# Shaping a nanobody against an archaeal SCP2 domain

The target is an SCP2 domain-containing protein from a Candidatus Lokiarchaeota archaeon. The site is largely helical, mixing hydrophobic side chains with charged and polar ones, and the binder is a nanobody of 118 residues. Every structure and change in binding described here comes from computer prediction, with nothing measured at the bench.

Target sequence: MAEKPKKKKKRARGFAGVIAKQLEPINNNPKFQERYKDEKFKILLNAKDGRYAALIKVDNGKLEVDGIKNQPKENLSQEELEWDGFLELKTDDFFKMAMGEISTLGMIRRLIFRQMKIKGTKYVQQLDKLFKYLEP

Starting nanobody: QVQLVETGGGLVQPGGSLKLSCAASGSIDIFLGLGWYRQAPGKQRELVATMIGESFTISEDSVKGRFTISRDNAKNTVYLQMNSLKPEDTAVYYCNAESYLFGGRMYWGQGTQVTVSS

Folding the sequences together gives this model.
Amino acid sequence: MAEKPKKKKKRARGFAGVIAKQLEPINNNPKFQERYKDEKFKILLNAKDGRYAALIKVDNGKLEVDGIKNQPKENLSQEELEWDGFLELKTDDFFKMAMGEISTLGMIRRLIFRQMKIKGTKYVQQLDKLFKYLEP
Amino acid sequence: QVQLVETGGGLVQPGGSLKLSCAASGSIDIFLGLGWYRQAPGKQRELVATMIGESFTISEDSVKGRFTISRDNAKNTVYLQMNSLKPEDTAVYYCNAESYLFGGRMYWGQGTQVTVSS
Repeated sequence: MAEKPKKKKKRARGFAGVIAKQLEPINNNPKFQERYKDEKFKILLNAKDGRYAALIKVDNGKLEVDGIKNQPKENLSQEELEWDGFLELKTDDFFKMAMGEISTLGMIRRLIFRQMKIKGTKYVQQLDKLFKYLEP
Repeated sequence: QVQLVETGGGLVQPGGSLKLSCAASGSIDIFLGLGWYRQAPGKQRELVATMIGESFTISEDSVKGRFTISRDNAKNTVYLQMNSLKPEDTAVYYCNAESYLFGGRMYWGQGTQVTVSS
């Protein structure tokens, strides 16, 4: 069987580019490599007001981030991308959340008013743990 | 440890402008978040504006359109241009740097006083 043709990957842009640039260096951290050596999962982060979602792929001690066009919405489907966790909100809200600038009540309000969407919470919770491997 | 030093505060009339500077003792391109907080008398410290990476800016609604954040990586300096100043902007302004999202180390400057009064 001939090798499947591979789509040439474009460097991630915008929101996905920031996520990739910040996270991919954890691949050089031996603690990350060991902790995630038997893990395989994907987390999709969609900045609703941007053009590219970030697909974070963790596979046996390696991490990769792809940029995925967020229109049409079918591009982001679980069937297409096989993600395990999904987080969707505006760019500003994502960074405010990540900086600790959104209270518990503020998070609840965003869920109720559909300003924030989460699926696969167990996997989305890995996001902050992954970022901690950027500390030397 | 990185040190952050603010300059540019002062007394200004309503409608006036000020430009704050924050000089870092080392390279600022290692920080994910670079920005400004403020604390008015009797109030909690609040976010004013911050740059995330080099592409995104977050600002509080009350300062949007009036305050602009920028950076000069060669000088390891972040700036806050404040226009159309109001008495409500009176506060101590603090430079802030955050190394990584989700609980990264935060660094703070000493603060610079901005007073907007007739």

Residues are numbered sequentially along each chain, without an antibody numbering scheme. At the outset, the nanobody's CDR2 lies around target F95, its CDR3 reaches target A98 and F131, and its CDR1 meets target Q22. Each round alters the template, meaning the best design so far. Substitutions always belong to the nanobody.

## Round 1: I58R

Is complex formation predicted to be favoured or disfavoured by I58R? Disfavoured. In CDR2, I58 rests against target D92, F95 and K96. With arginine there, the complex cannot be placed reliably, so we have no new contacts to compare. Giving up a hydrophobic contact may cost more than this template can recover, and I58 stays.

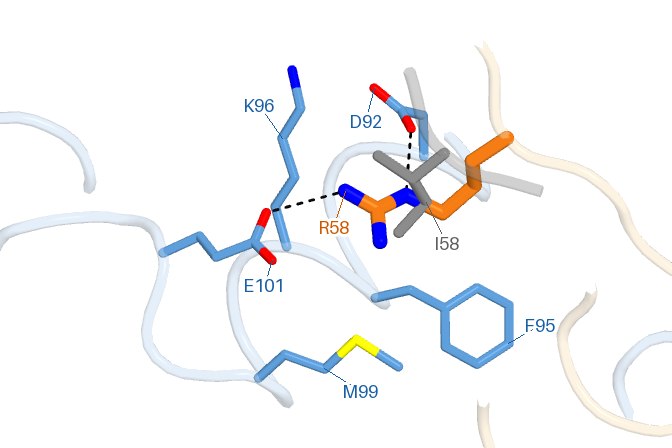
I58R beside target D92, F95, K96 and E101, with the old side chain gray, the new one orange and target residues blue. Each close-up shows one of several predicted models, with close polar atoms joined by dashes; the text counts only contacts that most of the models share.

## Round 2: Y100H

What is the predicted net effect of Y100H on binding? A net gain. In CDR3, Y100 lies against target L134 and E135. Histidine keeps those neighbours, adds target F131 and hydrogen-bonds to E135, while the backbone of binder L101 bonds to target Q22. The smaller polar ring seems well suited to this partly hydrophobic, partly acidic spot. H100 joins the template.

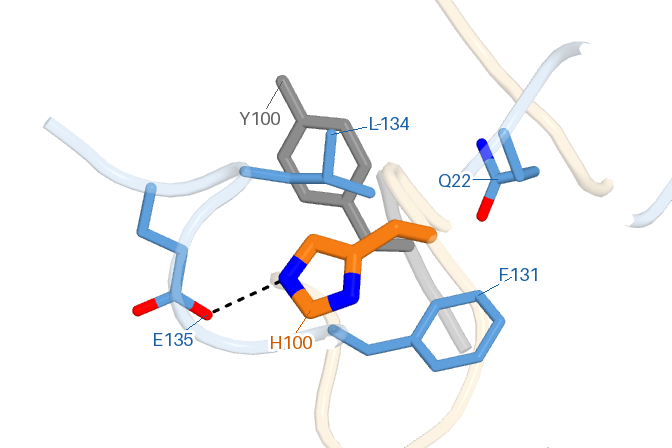
Y100H with target Q22, F131, L134 and E135.

## Round 3: E98R

Would E98R be expected to make the binder better? Probably, yes. Binder E98, in CDR3, only grazes target A98 and M99. Arginine lies along M99 and hydrogen-bonds to its backbone, and the backbone of binder S99 gains a bond to target Q22. Arginine's length and its ability to donate hydrogen bonds plausibly explain the gain. R98 is carried forward.

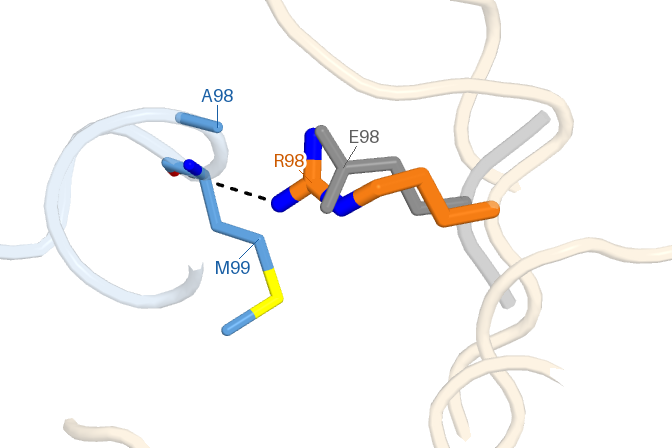
E98R beside target A98 and M99.

## Round 4: L32S

Which verdict describes the predicted binding consequence of L32S? Improvement. In CDR1, L32 presses against target Q22, which serine scarcely reaches. The backbones of binder S99 and L101 lose their bonds to Q22, while H100 again shows its bond to target E135. These contacts do not clearly explain the gain, though less bulk beside Q22 may help. The template takes S32.

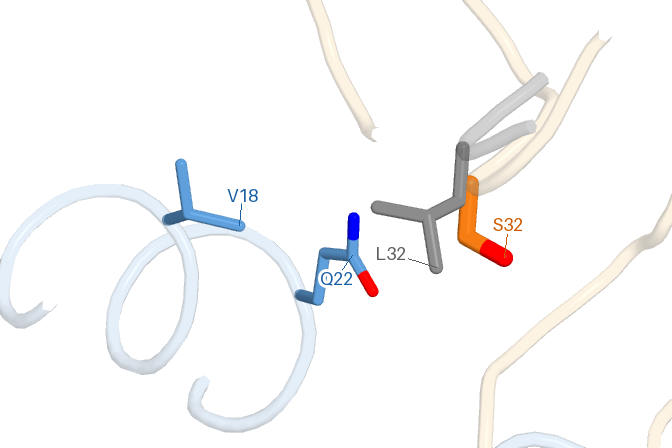
L32S near target V18 and Q22.

## Round 5: I52L

How does I52L affect the modelled bound state? It destabilises it. I52 in CDR2 touches target F95 and M99, whereas leucine keeps only F95. Nearby, binder F56 loses target G14 and F15. The two isomers are equally hydrophobic, so the position of the branch probably matters. We keep I52.

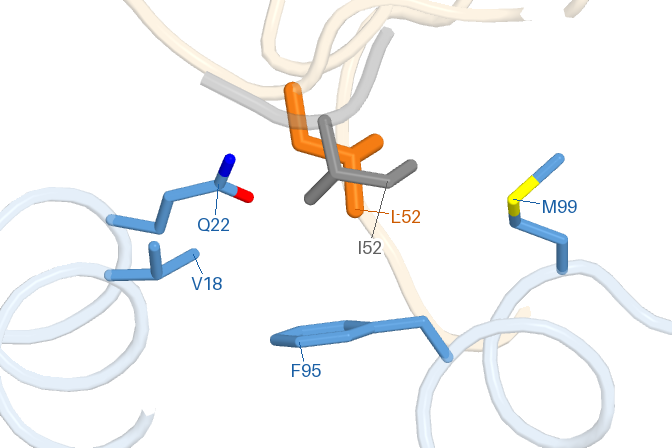
I52L with target V18, Q22, F95 and M99.

## Round 6: S32G+F56Y+L101I+F102A

Does the prediction favour or disfavour a complex with S32G+F56Y+L101I+F102A? It strongly disfavours it. Binder F102 in CDR3 sits among target F94, M97, A98, L127, D128 and F131, with a backbone bond to A98. Alanine loses that bond and reaches only A98 and F131.

G32 still just brushes target Q22, Y56 adds a bond to the backbone of target F15, and I101 adds contact with target F94 and a bond to Q22. Emptying the pocket around F102 is a plausible cause, but the substitutions arrive together and we cannot apportion blame. None is kept.

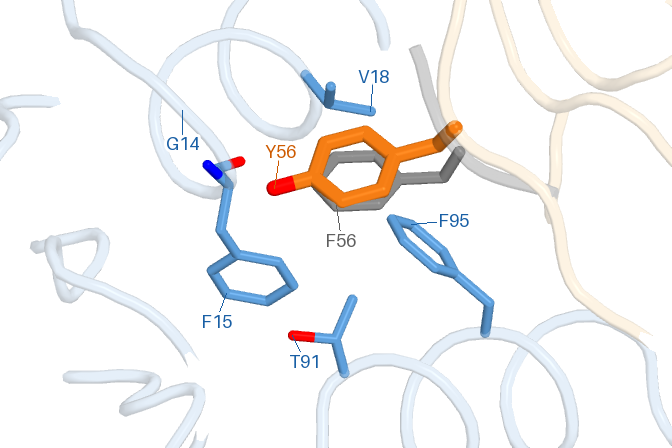
F56Y among target G14, F15, V18, T91 and F95.

## Round 7: F56Y

What net change in binding is predicted for F56Y alone? Essentially none. F56 in CDR2 touches target G14, F15, V18, T91 and F95. Tyrosine keeps T91 and F95 and hydrogen-bonds to target D92, while binder E60 forms a salt bridge with target K96. The polar gains appear to offset the lost packing, and the template retains F56.

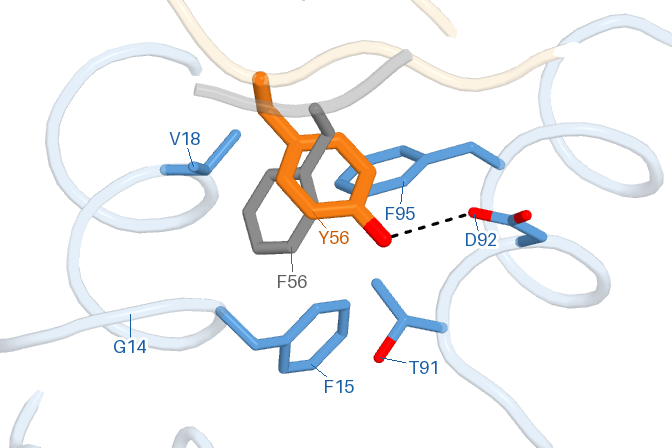
F56Y with target G14, F15, V18, T91, D92 and F95.

## Round 8: D29S+L101I+G103S+M106Q

Should we expect D29S+L101I+G103S+M106Q to improve the binder? Probably not; it looks much worse. Binder positions 29 and 106 make no lasting contact before or after, and position 103 stays marginal. The clearest local change is in CDR3, where L101 fits against target Q22, F95, A98 and F131, but isoleucine makes only glancing contacts and misses F131. That makes L101I a suspect, without isolating it. The template is unchanged.

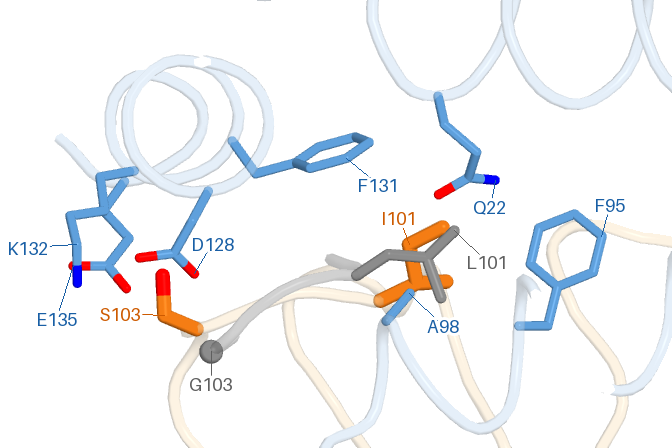
L101I+G103S near target Q22, F95, A98, F131, K132 and E135.

## Round 9: S32G+F56Y+I58R+R105T

What is the computed consequence of S32G+F56Y+I58R+R105T for binding? Improvement. Where S32 hardly met target Q22, the G32 backbone hydrogen-bonds to it. Y56 trades target G14, F15 and V18 for a bond to target D92. R58 gives up target D92, F95 and M99, stays against K96 and forms a salt bridge with target E101, which loses its contacts with framework residues Y37 and L47.

In CDR3, R105 had no stable contact, but T105 bonds to target E135 through both backbone and side chain. Binder S99 also bonds to E135, and H100 to the backbone of target F131.

No single substitution can claim the gain. Recall that I58R alone was unfavourable and F56Y alone neutral on earlier templates, so their value seems to depend on their company. All four are carried forward.

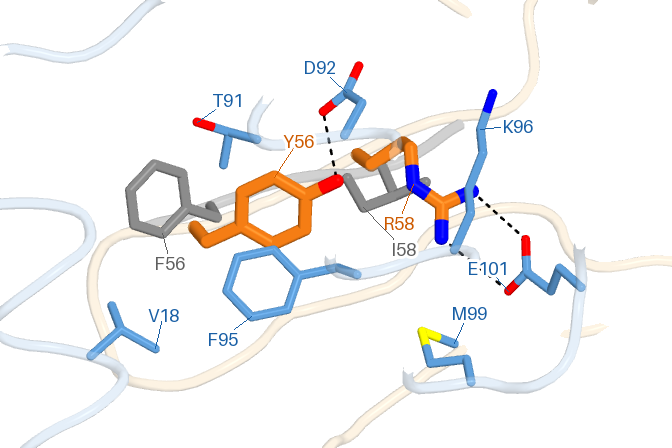
F56Y+I58R with target T91, D92, F95, K96 and E101.

## Round 10: Y56P

What does Y56P do to the predicted bound state? It greatly destabilises it. Y56 lies against target T91, D92 and F95 and bonds to D92, while proline holds no lasting contact. Binder L101 also loses target F95. Proline lacks both the aromatic ring and the hydroxyl, and it may distort CDR2 as well. Y56 stays.

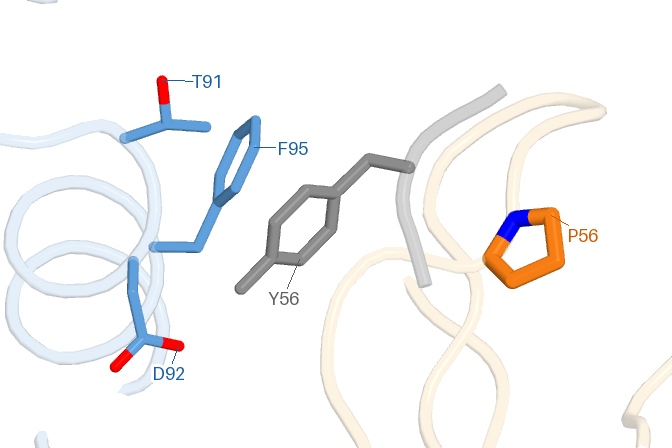
Y56P beside target T91, D92 and F95.

## Round 11: I52V+E54D+F102Y+G104Y

Is the modelled complex favoured or disfavoured by I52V+E54D+F102Y+G104Y? Heavily disfavoured. In CDR2, V52 still touches target F95, while D54 loses the faint contact E54 had with target K21. In CDR3, Y102 keeps most of the pocket but loses target M97 and a backbone bond to target K132. Y104 adds packing against target E135. A hydroxyl may sit poorly in the largely hydrophobic pocket, though the other substitutions could contribute. The template stands.

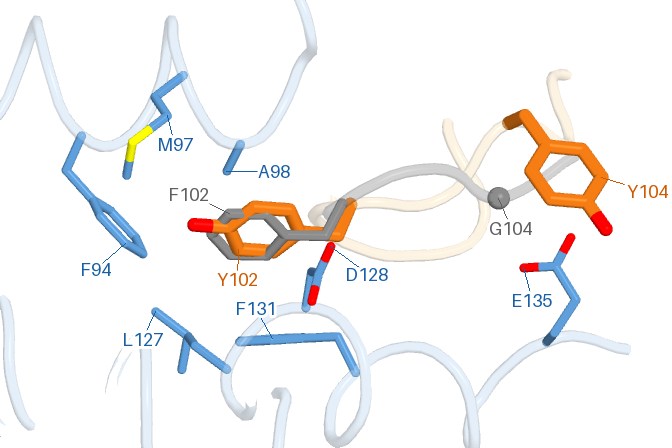
F102Y+G104Y with target F94, M97, A98, L127, F131 and E135.

## Round 12: Y56F

What is the expected net effect on binding of Y56F? A large net loss. Phenylalanine still meets target T91 and F95, but the bond to target D92 disappears, as does the salt bridge from binder R58 to target E101. Only a hydroxyl has been removed. That group made little difference in round 7, when binder position 58 was isoleucine, so we may infer that Y56 and R58 support each other. Tyrosine is retained.

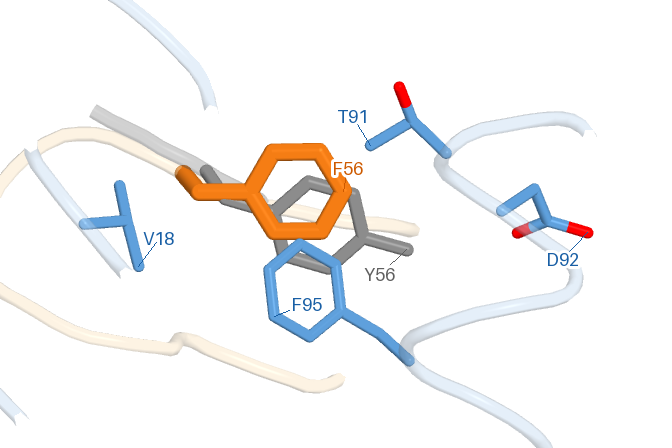
Y56F near target V18, T91, D92 and F95.

## Round 13: L101I

Is L101I alone predicted to make a better binder? Probably not; it looks far worse. Binder L101 spans target F95, A98 and F131. Isoleucine keeps F95 but exchanges the others for target Q22 and M99, and binder H100 loses its bond to the F131 backbone. Branching closer to the backbone probably fits this surface less well. This may also have contributed in rounds 6 and 8, although the contacts differed. L101 remains.

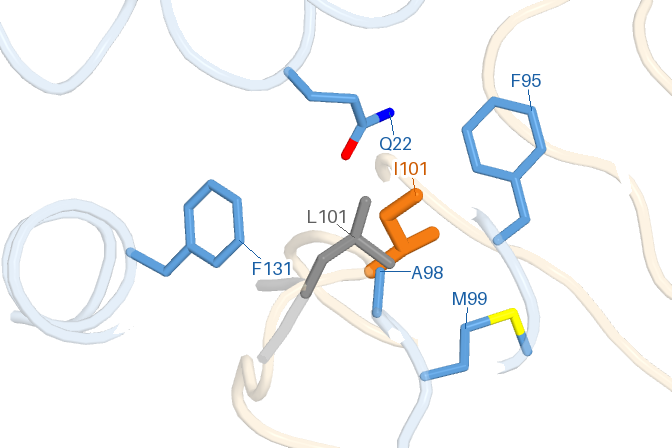
L101I among target Q22, F95, A98, M99 and F131.

## Round 14: Y56R

What verdict sums up the predicted effect of Y56R on binding? Decline, and a steep one. We might imagine arginine pairing with target D92, but it leaves T91 and D92 and lies against target G14, V18 and F95. The nanobody shifts, separating binder R58 from target E101, L101 from target F95 and F102 from target F94. A flexible charged chain seems a poor replacement for tyrosine's ring and hydroxyl, so we keep Y56.

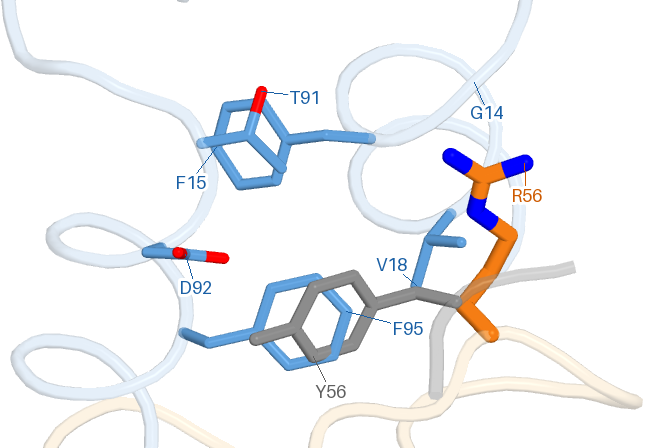
Y56R with target G14, V18, T91, D92 and F95.

## Round 15: G32Y+Y56R+R58Q+F102W

How would we characterise the modelled bound state after G32Y+Y56R+R58Q+F102W? It is severely destabilised. Y32 replaces the backbone bond to target Q22 with packing against Q22 and L134. Here R56 does form a salt bridge with target D92, and Q58 bonds to the D92 backbone, but the bridge to target E101 is gone. W102 loses target F94 and M97, perhaps because it is too large to seat fully. We cannot separate these effects, but a new salt bridge evidently guarantees nothing. None is adopted.

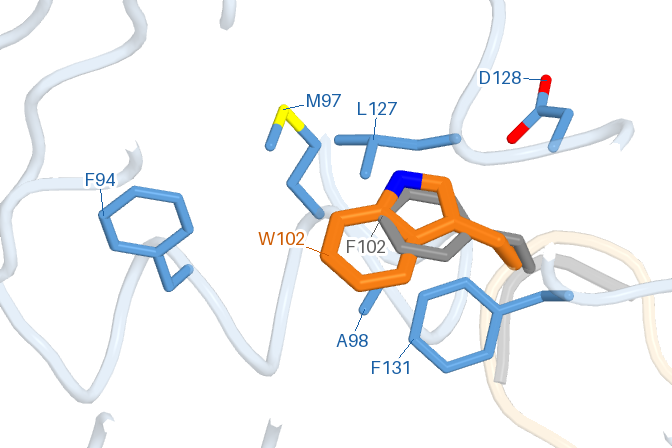
F102W among target F94, M97, A98, L127, D128 and F131.

## Round 16: D29N+I52Y+Y56R+F102Y

Is binding predicted to be favoured or disfavoured by D29N+I52Y+Y56R+F102Y? Strongly disfavoured. No dependable arrangement of the complex emerges, so we can reason only from the old contacts. Binder D29 merely skims target K21, but I52 and Y56 both meet target F95, and F102 fills the pocket. Y56R was costly by itself and might suffice to explain the result. The template carries on unaltered.

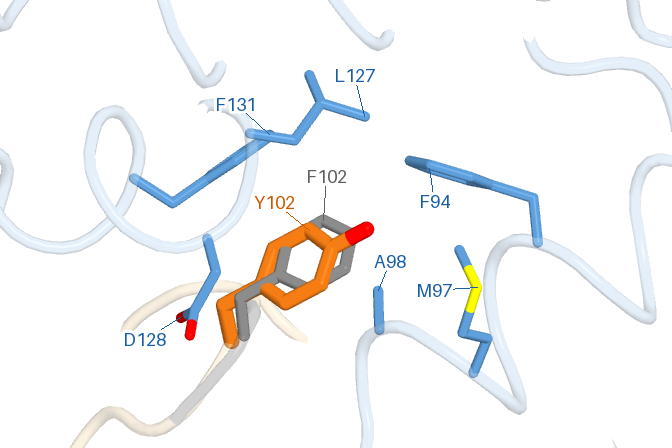
F102Y with target F94, M97, A98, L127, D128 and F131.

## Round 17: G32T+I52T+L101T+G103L

What net effect on binding is computed for G32T+I52T+L101T+G103L? A large net loss. Again the nanobody's placement is too uncertain to read contacts from. Threonine shortens binder I52 and L101 and makes them more polar where they met target F95. Side chains also replace glycines near target Q22 and A98. Lost hydrophobic contact and crowding are both possible causes, and none of these substitutions is kept.

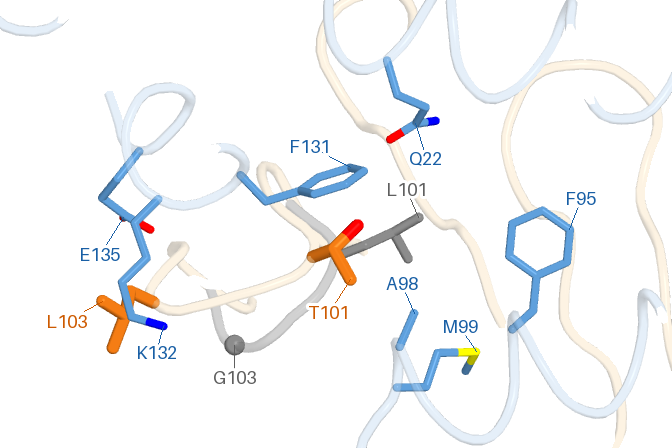
L101T+G103L laid onto the template's pose, near target F95, A98, F131 and E135.

## Round 18: H100S

Would H100S be expected to improve the binder? Probably not; it looks much worse. H100 touches target F131, K132, L134 and E135, hydrogen-bonding to E135 and the F131 backbone. Serine retains only a contact with F131. Taken with round 2, this suggests that histidine offers a reach that serine lacks and a bonding geometry that tyrosine lacks. H100 stays.

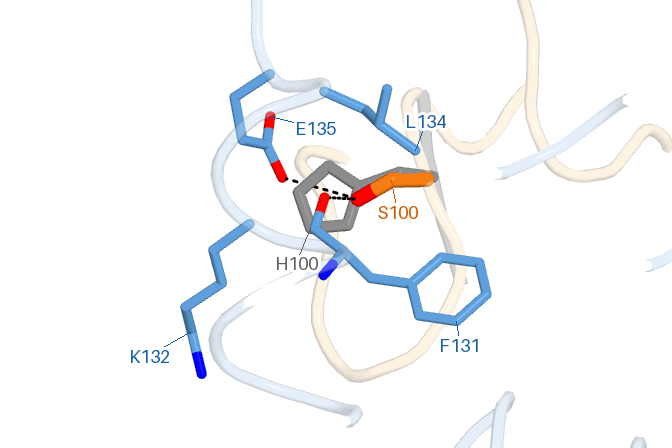
H100S beside target F131, K132, L134 and E135.

## What the target wants from a binder

The best design overall is the template from round 9, which differs from the start by L32G+F56Y+I58R+E98R+Y100H+R105T. It is predicted to bind far better than the starting nanobody, with a confidently modelled interface.

Final nanobody: QVQLVETGGGLVQPGGSLKLSCAASGSIDIFGGLGWYRQAPGKQRELVATMIGESYTRSEDSVKGRFTISRDNAKNTVYLQMNSLKPEDTAVYYCNARSHLFGGTMYWGQGTQVTVSS

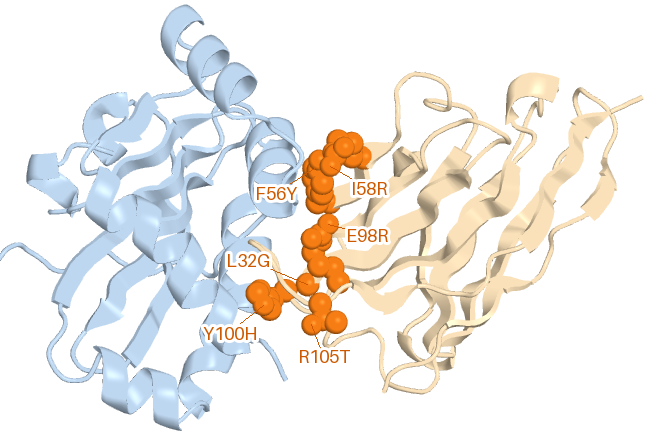
The whole final complex, with the target pale blue, the nanobody pale orange and side chains that differ from the start as orange spheres.

The predictions favour a closely fitted hydrophobic centre. Binder L101 covers target F95, A98 and F131, I52 meets target F95, and F102 occupies the pocket lined by target F94, M97, L127 and F131. The case for phenylalanine is less direct, since its replacements were only tried alongside other substitutions.

Around that centre, they favour well-placed polar groups. In CDR2, Y56 bonds to target D92 while R58 pairs with target E101, and these are best taken together. In CDR3, R98 lies against target M99, and H100 bonds to target E135, supported by S99 and T105. At binder position 32, a small residue is preferred beside target Q22.

The predictions argue against swapping leucine and isoleucine at binder positions 52 and 101, shrinking H100 to serine, or replacing Y56 once R58 is present. They also caution against introducing R58 on its own, and against altering the size or polarity of F102.